# Minibinder design against Immunodominant antigen B

Target, Immunodominant antigen B from Jeotgalicoccus: MNMHKLVKVLASAGIAATVVTSTQIADSNDGMNTVEAAESKSSNYKYEGDTGYGDGNFLLNDALIKTLEEDGDLAFNGHTIEASEADYEKRADTEYETTKEHDQKFTLYDGTATKVVFPIQEEMLSIDEVTEAYGDDYEIEESKKGKFETYVFKLGDQKKNTDKNIIAFKVEDSYVTQVTIGYSKSY

Starting binder: QRYRLSDDADGDGGGLNLEIFMDYLDYYYFRFQLLYYRRRQQGSSEEIDERIQELREDYEEFLREFRQ

The predicted pose of the binder on its target:
Amino acid sequence: MNMHKLVKVLASAGIAATVVTSTQIADSNDGMNTVEAAESKSSNYKYEGDTGYGDGNFLLNDALIKTLEEDGDLAFNGHTIEASEADYEKRADTEYETTKEHDQKFTLYDGTATKVVFPIQEEMLSIDEVTEAYGDDYEIEESKKGKFETYVFKLGDQKKNTDKNIIAFKVEDSYVTQVTIGYSKSY
Amino acid sequence: QRYRLSDDADGDGGGLNLEIFMDYLDYYYFRFQLLYYRRRQQGSSEEIDERIQELREDYEEFLREFRQ
């Protein structure tokens, strides 16, 4: 690996500032009343665009959280994320690749994304807001020099631990700067 | 609430494996990208320029640790 080349790459930056959030709601059936006054019948969440140039508040959206808790369809820019340790383990021997869409990096096994990593702009989303929305049952991983801490949530109370979907928040100075959804060897 | 260590390099020279190294490169890339974007939106200031310099120094230290 060429260290001088890496330094040059990291010193340059392109700017594309588009943050899009969406929620899909299942349509009503013919001849049946749909209770639309209450809620969506689907635990799905789709995100479109960049994540790092906004405020990160989409991560506090109940629809996203419920999608992770209920193992619904979570997608970022067209990639559905299979976000449990079990999802990773059943695919770890298959064809590995990584790809970037917008400011997000996806890890794929046989074309299935088991992890997405993306930035959040500093000083926008506080860890207090995260723990208020996600609860207090998390693990913390600290960086070697204490520069950041990563709060790791496993969601789905009634599921086996390995079937729980994982979302992790990397925190610097009490604010989220990076998020991982899915299994990772380190956060 | 529980703690676990984010890394445990205990080999000769404390090197990271390639996958972990690439994850750290992505981290630094994301941080630089957002700081430069923020400076472009807000204009240069002592605060933003200091944050960029601190991140640059942190990245250079990370590279030194990896090379040993």
């Amino acid at each position: 690996m060429n260290m001088h080349k890496l330094v040059k790459v990291l010193a340059s930056a392109g700017i594309a500032a588009t943050v899009v959030t969406s929620t899909q709601i299942a349509d009503s059936n013919d001849g049946m009343n749909t209770v639309e006054a209450a809620e969506s019948k689907s635990s799905n969440y789709k995100y479109e665009g960049d994540t790092g140039y906004g405020d990160g508040n989409f991560l506090l959206n109940d629809a996203l959280i419920k999608t992770l808790e209920e193992d619904g369809d979570l997608a970022f820019n067209g990639h559905t994320i299979e976000a449990s340790e079990a999802d990773y383990e059943k695919r770890a021997d298959t064809e590995y690749e990584t790809t970037k869409e917008h400011d997000q990096k996806f890890t794929l096994y046989d074309g299935t994304a088991t992890k997405v990593v993306f930035p959040i702009q500093e000083e926008m989303l506080s860890i207090d807001e995260v723990t208020e929305a996600y609860g207090d049952d998390y693990e913390i991983e600290e960086s070697k020099k204490g520069k950041f801490e990563t709060y790791v949530f496993k969601l789905g109370d009634q599921k086996k631990n390995t079937d729980k979907n994982i979302i992790a928040f990397k925190v610097e100075d009490s604010y989220v700067t990076q998020v991982t959804i899915g299994y990772s060897k380190s956060y | 609430q529980r703690y676990r260590l984010s890394d445990d390099a205990d080999g000769d020279g404390g090197g990271l494996n390639l996958e972990i190294f690439m994850d750290y490169l992505d981290y630094y890339y994301f941080r630089f990208q957002l700081l430069y974007y923020r400076r472009r939106q807000q204009g240069s200031s002592e605060e933003i320029d200091e944050r960029i310099q601190e991140l640059r120094e942190d990245y250079e230290e990370f590279l030194r640790e990896f090379r040993q």

All structures and binding changes here were predicted by a computational model, and none was measured.

Mutant 1. Y3I and R4K altered the binder's N-terminal loop, where Y3 lay against target I140 and E142, and R4 paired with target E139 and made a backbone hydrogen bond to I140. The pair probably left the binder holding the target about as tightly, by prediction, so the starting design remained the incumbent. I3 only grazed target I140 and K4 had no lasting partner, suggesting that the old contacts contributed little.

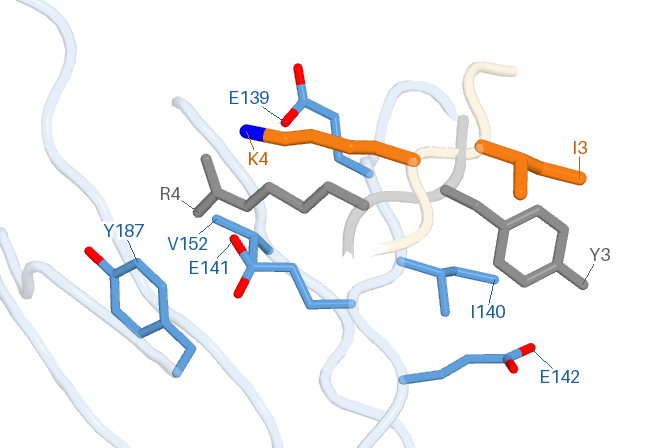
Y3I and R4K near target E139, I140, E141 and E142, with old side chains gray, new ones orange and target residues blue. In every panel, a dashed line is a polar contact in that particular model; only those that persist from model to model count as bonds in the text.

Mutant 2. L34T replaced a leucine in the binder's first helix that rested on target G52, Y53 and P119. Grafting it onto the incumbent improved the predicted grip, and it was kept. T34 still met target G52 and P119, while the binder shifted, gaining contacts at target Q121 and K185 and losing others at M3, L6 and L10. The smaller side chain may have let the helix seat better.

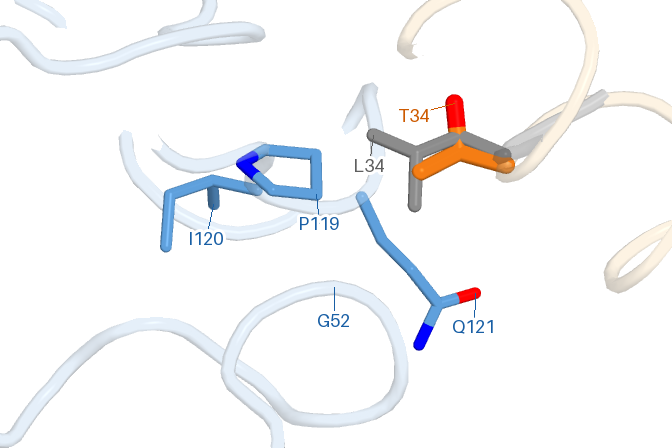
L34T beside target G52, P119, I120 and Q121, with the old binder superposed on the new pose.

Mutant 3. R2G removed a binder loop side chain that by then had no persistent target contact. Where it was made, modelled affinity was roughly preserved, and the incumbent stayed. Glycine found no partner either, so the arginine appeared dispensable.

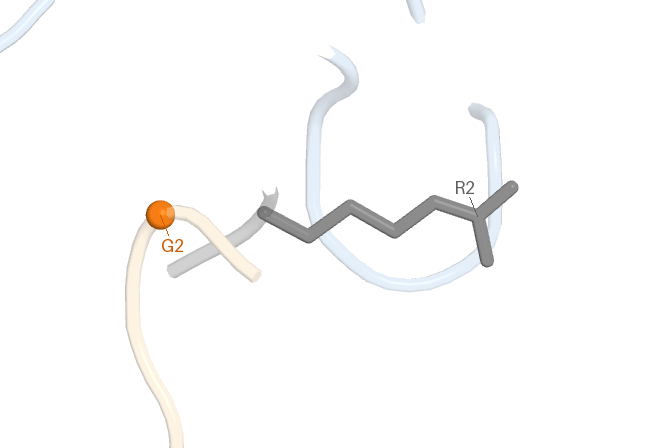
R2G, with the old binder superposed on the new pose and no target residue near enough to draw.

Mutant 4. D26T took away a first-helix carboxylate that formed a salt bridge with target K105. With it in place, the target was predicted to be engaged about as well as by the incumbent, which was retained. T26 lay against target K105 and V117, and this packing may have offset the lost charge pair.

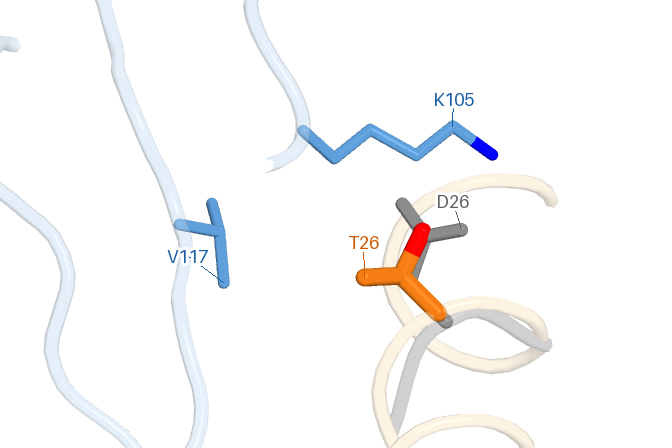
D26T beside target K105 and V117.

Mutant 5. D26E and R38T changed two first-helix residues that bridged to target K105 and E122, respectively. The computed result was far weaker binding, and both were dropped. E26 kept its bridge and reached target V117, but T38 only brushed target Q121 and E122, and binder Q33 lost its hydrogen bond to target Y53. Losing the arginine's charge pair was a plausible cause, though neither mutation was tested alone.

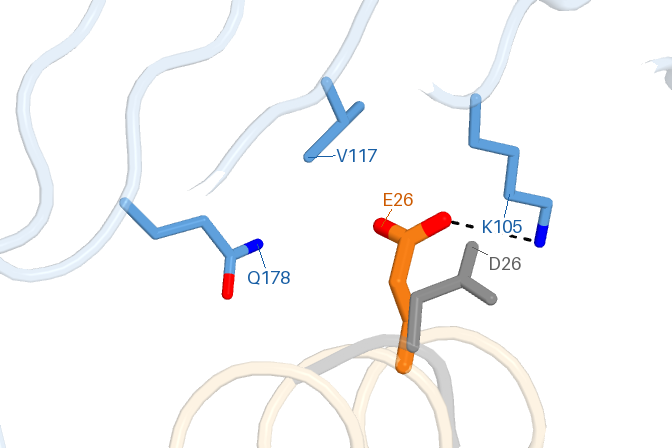
D26E beside target K105, V117 and Q178.

Mutant 6. Y27T and T34N came together in the first helix. Y27 had contacted target F148, K170 and E172, hydrogen bonding to the last, while T34 sat on target G52 and P119. Grafting them onto the incumbent loosened its predicted grip, and neither was kept. T27 hydrogen bonded to target K170 and Q178, and N34 to the backbone of target I120, while binder E19 lost target K185. The new bonds apparently did not repay the lost contacts, but the blame could not be divided.

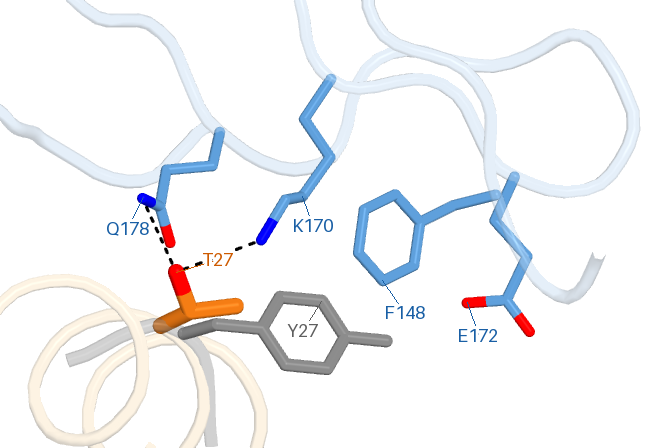
Y27T among target F148, K170, E172 and Q178.

Mutant 7. I20P replaced an isoleucine early in the first helix that just reached target S186. Predicted affinity slipped where it was made, and it was discarded. P20 had no stable contact, and binder Q33 and E65 lost their links to target Y53 and K144. Proline lacks the backbone NH that helices use for hydrogen bonding and may have disturbed this one.

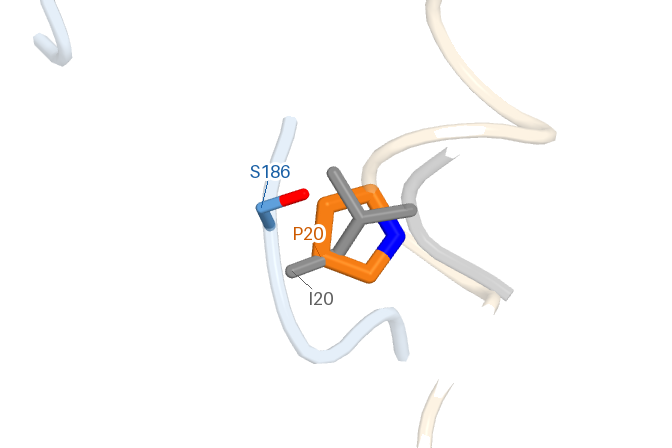
I20P near target S186.

Mutant 8. Y29E exchanged a first-helix tyrosine that only skimmed target K100. With it in place, the target was engaged better in the model than by the incumbent, and the mutation was carried forward. E29 formed a salt bridge with target K100, and binder T34 settled against target Q121. A carboxylate likely suited the nearby lysine better than a loosely placed ring.

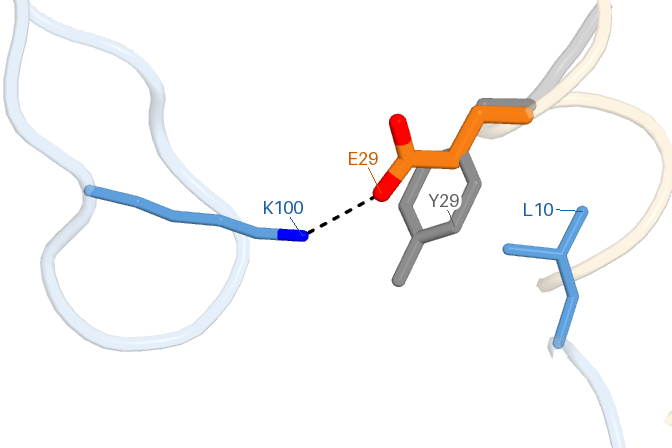
Y29E near target L10 and K100, with the old binder superposed on the new pose.

Mutant 9. L35M and Y37H altered the first helix, where L35 grazed target E122 and Y37 leaned on target Y53 and Q121. They were expected to leave binding about as tight, and were not adopted. M35 remained peripheral, while H37 kept target Y53 but lost Q121, suggesting that a smaller ring could serve here.

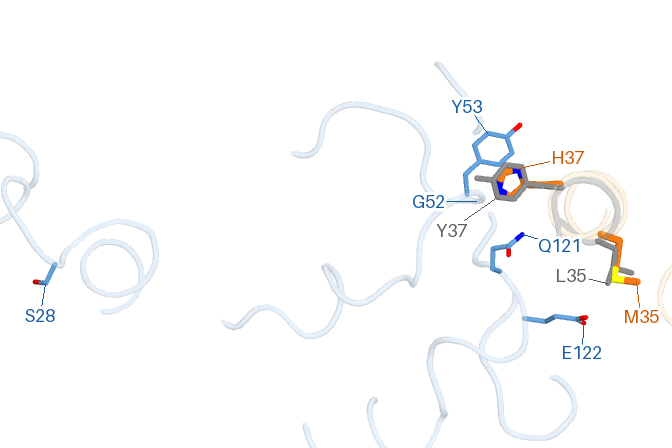
Y37H and L35M near target G52, Y53, Q121 and E122.

Mutant 10. E65Y replaced a glutamate in the binder's second helix that paired with target K145. Grafting it on left the modelled grip essentially unchanged, so the incumbent stood. Y65 made no lasting contact. The lost salt bridge was probably worth little, as is common for exposed ones.

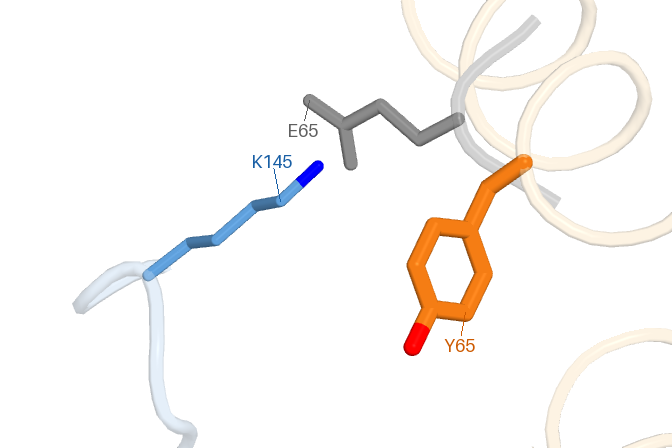
E65Y near target K145.

Mutant 11. T34L restored the starting leucine where the binder's threonine now touched target G52 and Q121. Where it was made, predicted affinity fell sharply, and threonine stayed. L34 spread over target G52, Y53, P119, I120 and Q121, but binder Q33 lost its hydrogen bond to target D103, and binder Y37 left target Q121. Despite its broader contact, leucine seemed to crowd the site and displace its neighbours, in agreement with mutant 2.

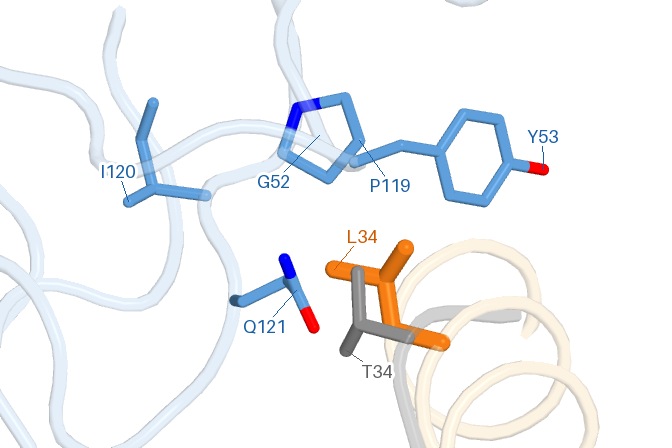
T34L among target G52, Y53, P119, I120 and Q121.

Mutant 12. Y59F removed the hydroxyl from a second-helix tyrosine that had no consistent target partner. With it in place, computed engagement was about equal to the incumbent's, and it was left out. F59 was likewise unengaged, so the hydroxyl probably mattered little.

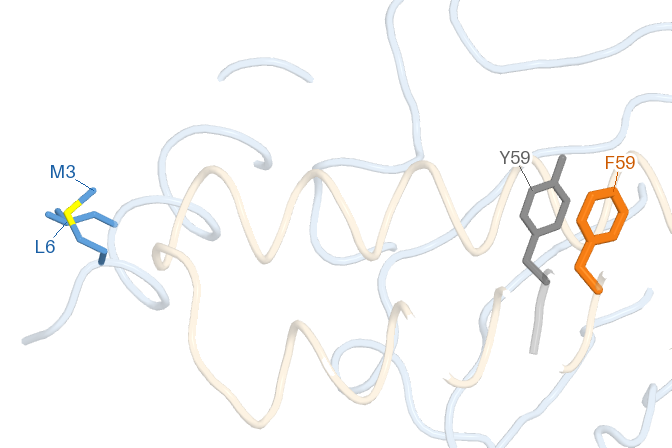
Y59F near target M3 and L6.

Mutant 13. F30S replaced a first-helix phenylalanine nestled against target V117, F118, P119 and Q178. It was predicted to leave the binder holding the target much less tightly, and was rejected. S30 touched target P119 and hydrogen bonded to Q178, but no longer reached V117 or F118. A small polar group apparently could not replace a ring covering this largely hydrophobic patch.

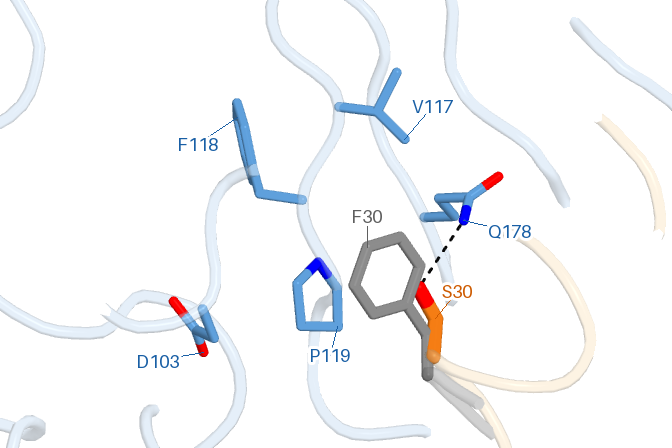
F30S beside target V117, F118, P119 and Q178.

Mutant 14. R31K and Q33M changed two polar residues of the first helix. R31 had bridged to target E122 and E172 and rested on T177, while Q33 hydrogen bonded to target Y53 and D103. Adding both to the incumbent loosened its expected grip, and they were dropped. K31 kept the bridges but lost target T177, and M33 lay against target D103 and P119 without the hydrogen bonds. Either loss could have been responsible.

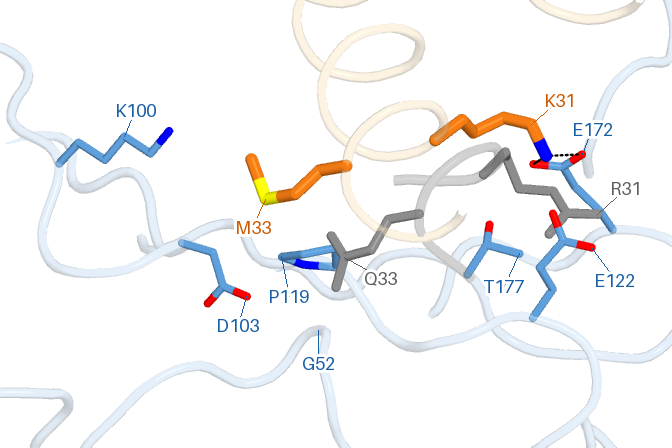
Q33M and R31K near target D103, P119, E122, E172 and T177.

Mutant 15. R40A trimmed an arginine late in the first helix that had no dependable target contact. Predicted affinity was about preserved, and the incumbent was unchanged. A40 was also unengaged, consistent with a position at the margin of the interface.

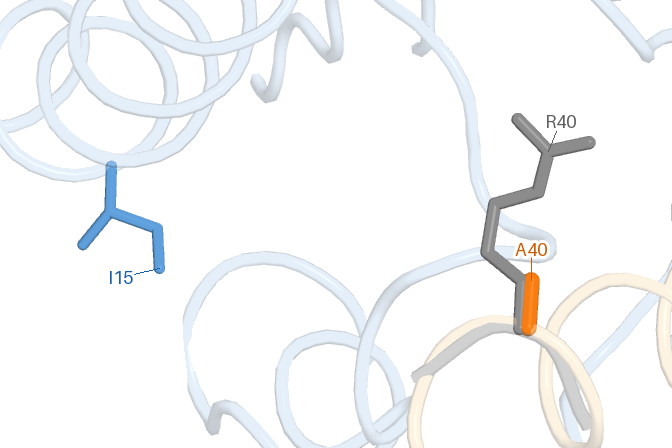
R40A near target I15.

Mutant 16. D23N and Y24N changed neighbours in the first helix, where D23 brushed target S186 and Y24 lay on target F148. With both in place, the target was predicted to be engaged better than by the incumbent, and both were kept. N23 hydrogen bonded to target K115, S184 and S186, while N24 had no regular partner. Binder E19 also gained a salt bridge to target K115 and a hydrogen bond to S184. This polar network may have outweighed the lost aromatic contact, although the mutations were never separated.

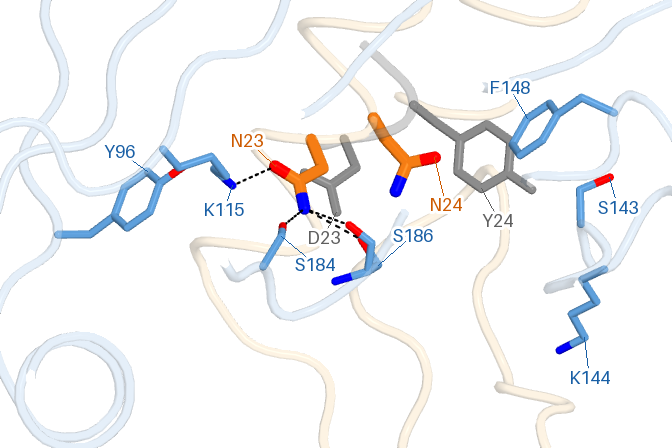
D23N and Y24N near target K115, F148, S184 and S186.

Mutant 17. F30L replaced the binder ring that now contacted target K105, V117, F118, P119 and Q178. Where it was made, modelled affinity slipped, and phenylalanine was retained. L30 kept all those partners except target K105. The penalty was milder than with serine, suggesting that hydrophobic bulk helped but the broad aromatic face fitted best.

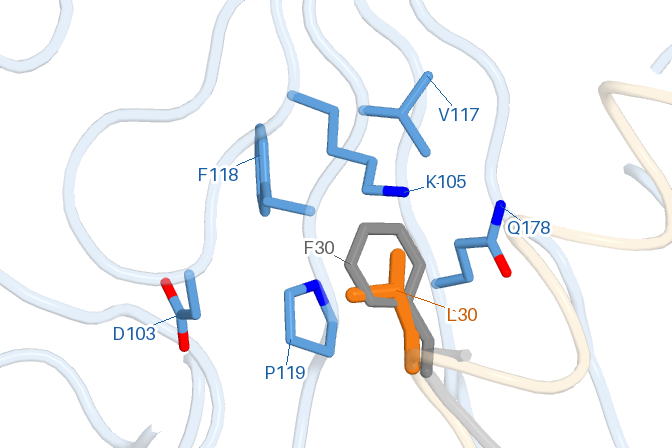
F30L beside target K105, V117, F118, P119 and Q178.

The best design overall was mutant 16, which carried D23N, Y24N, Y29E and L34T. It was predicted to bind far better than the start, with a confidently modelled interface.

Final binder: QRYRLSDDADGDGGGLNLEIFMNNLDYYEFRFQTLYYRRRQQGSSEEIDERIQELREDYEEFLREFRQ

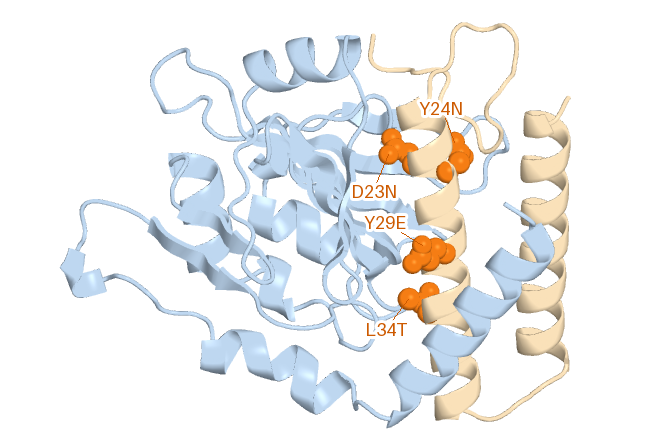
The whole final complex, with the target pale blue, the binder pale orange and side chains that differ from the start as orange spheres.

The predictions favored an interface carried by the binder's first helix, with phenylalanine at 30 over target V117, F118 and P119, a compact threonine at 34 beside target Q121, and glutamate at 29 facing target K100 and K105. They also favored asparagines at 23 and 24 as a pair, with N23 bonding to target K115, S184 and S186. Binder Y27, R31, Q33 and R38 looked worth keeping, though only on the evidence of double mutants: an aromatic ring for target F148 and K170, arginines for target E122 and E172, and an amide for target Y53 and D103. The substitutions tried at binder positions 2, 3, 4, 26, 35, 37, 40, 59 and 65 made little predicted difference. The predictions argued against leucine at 34, proline at 20 and smaller side chains at 30.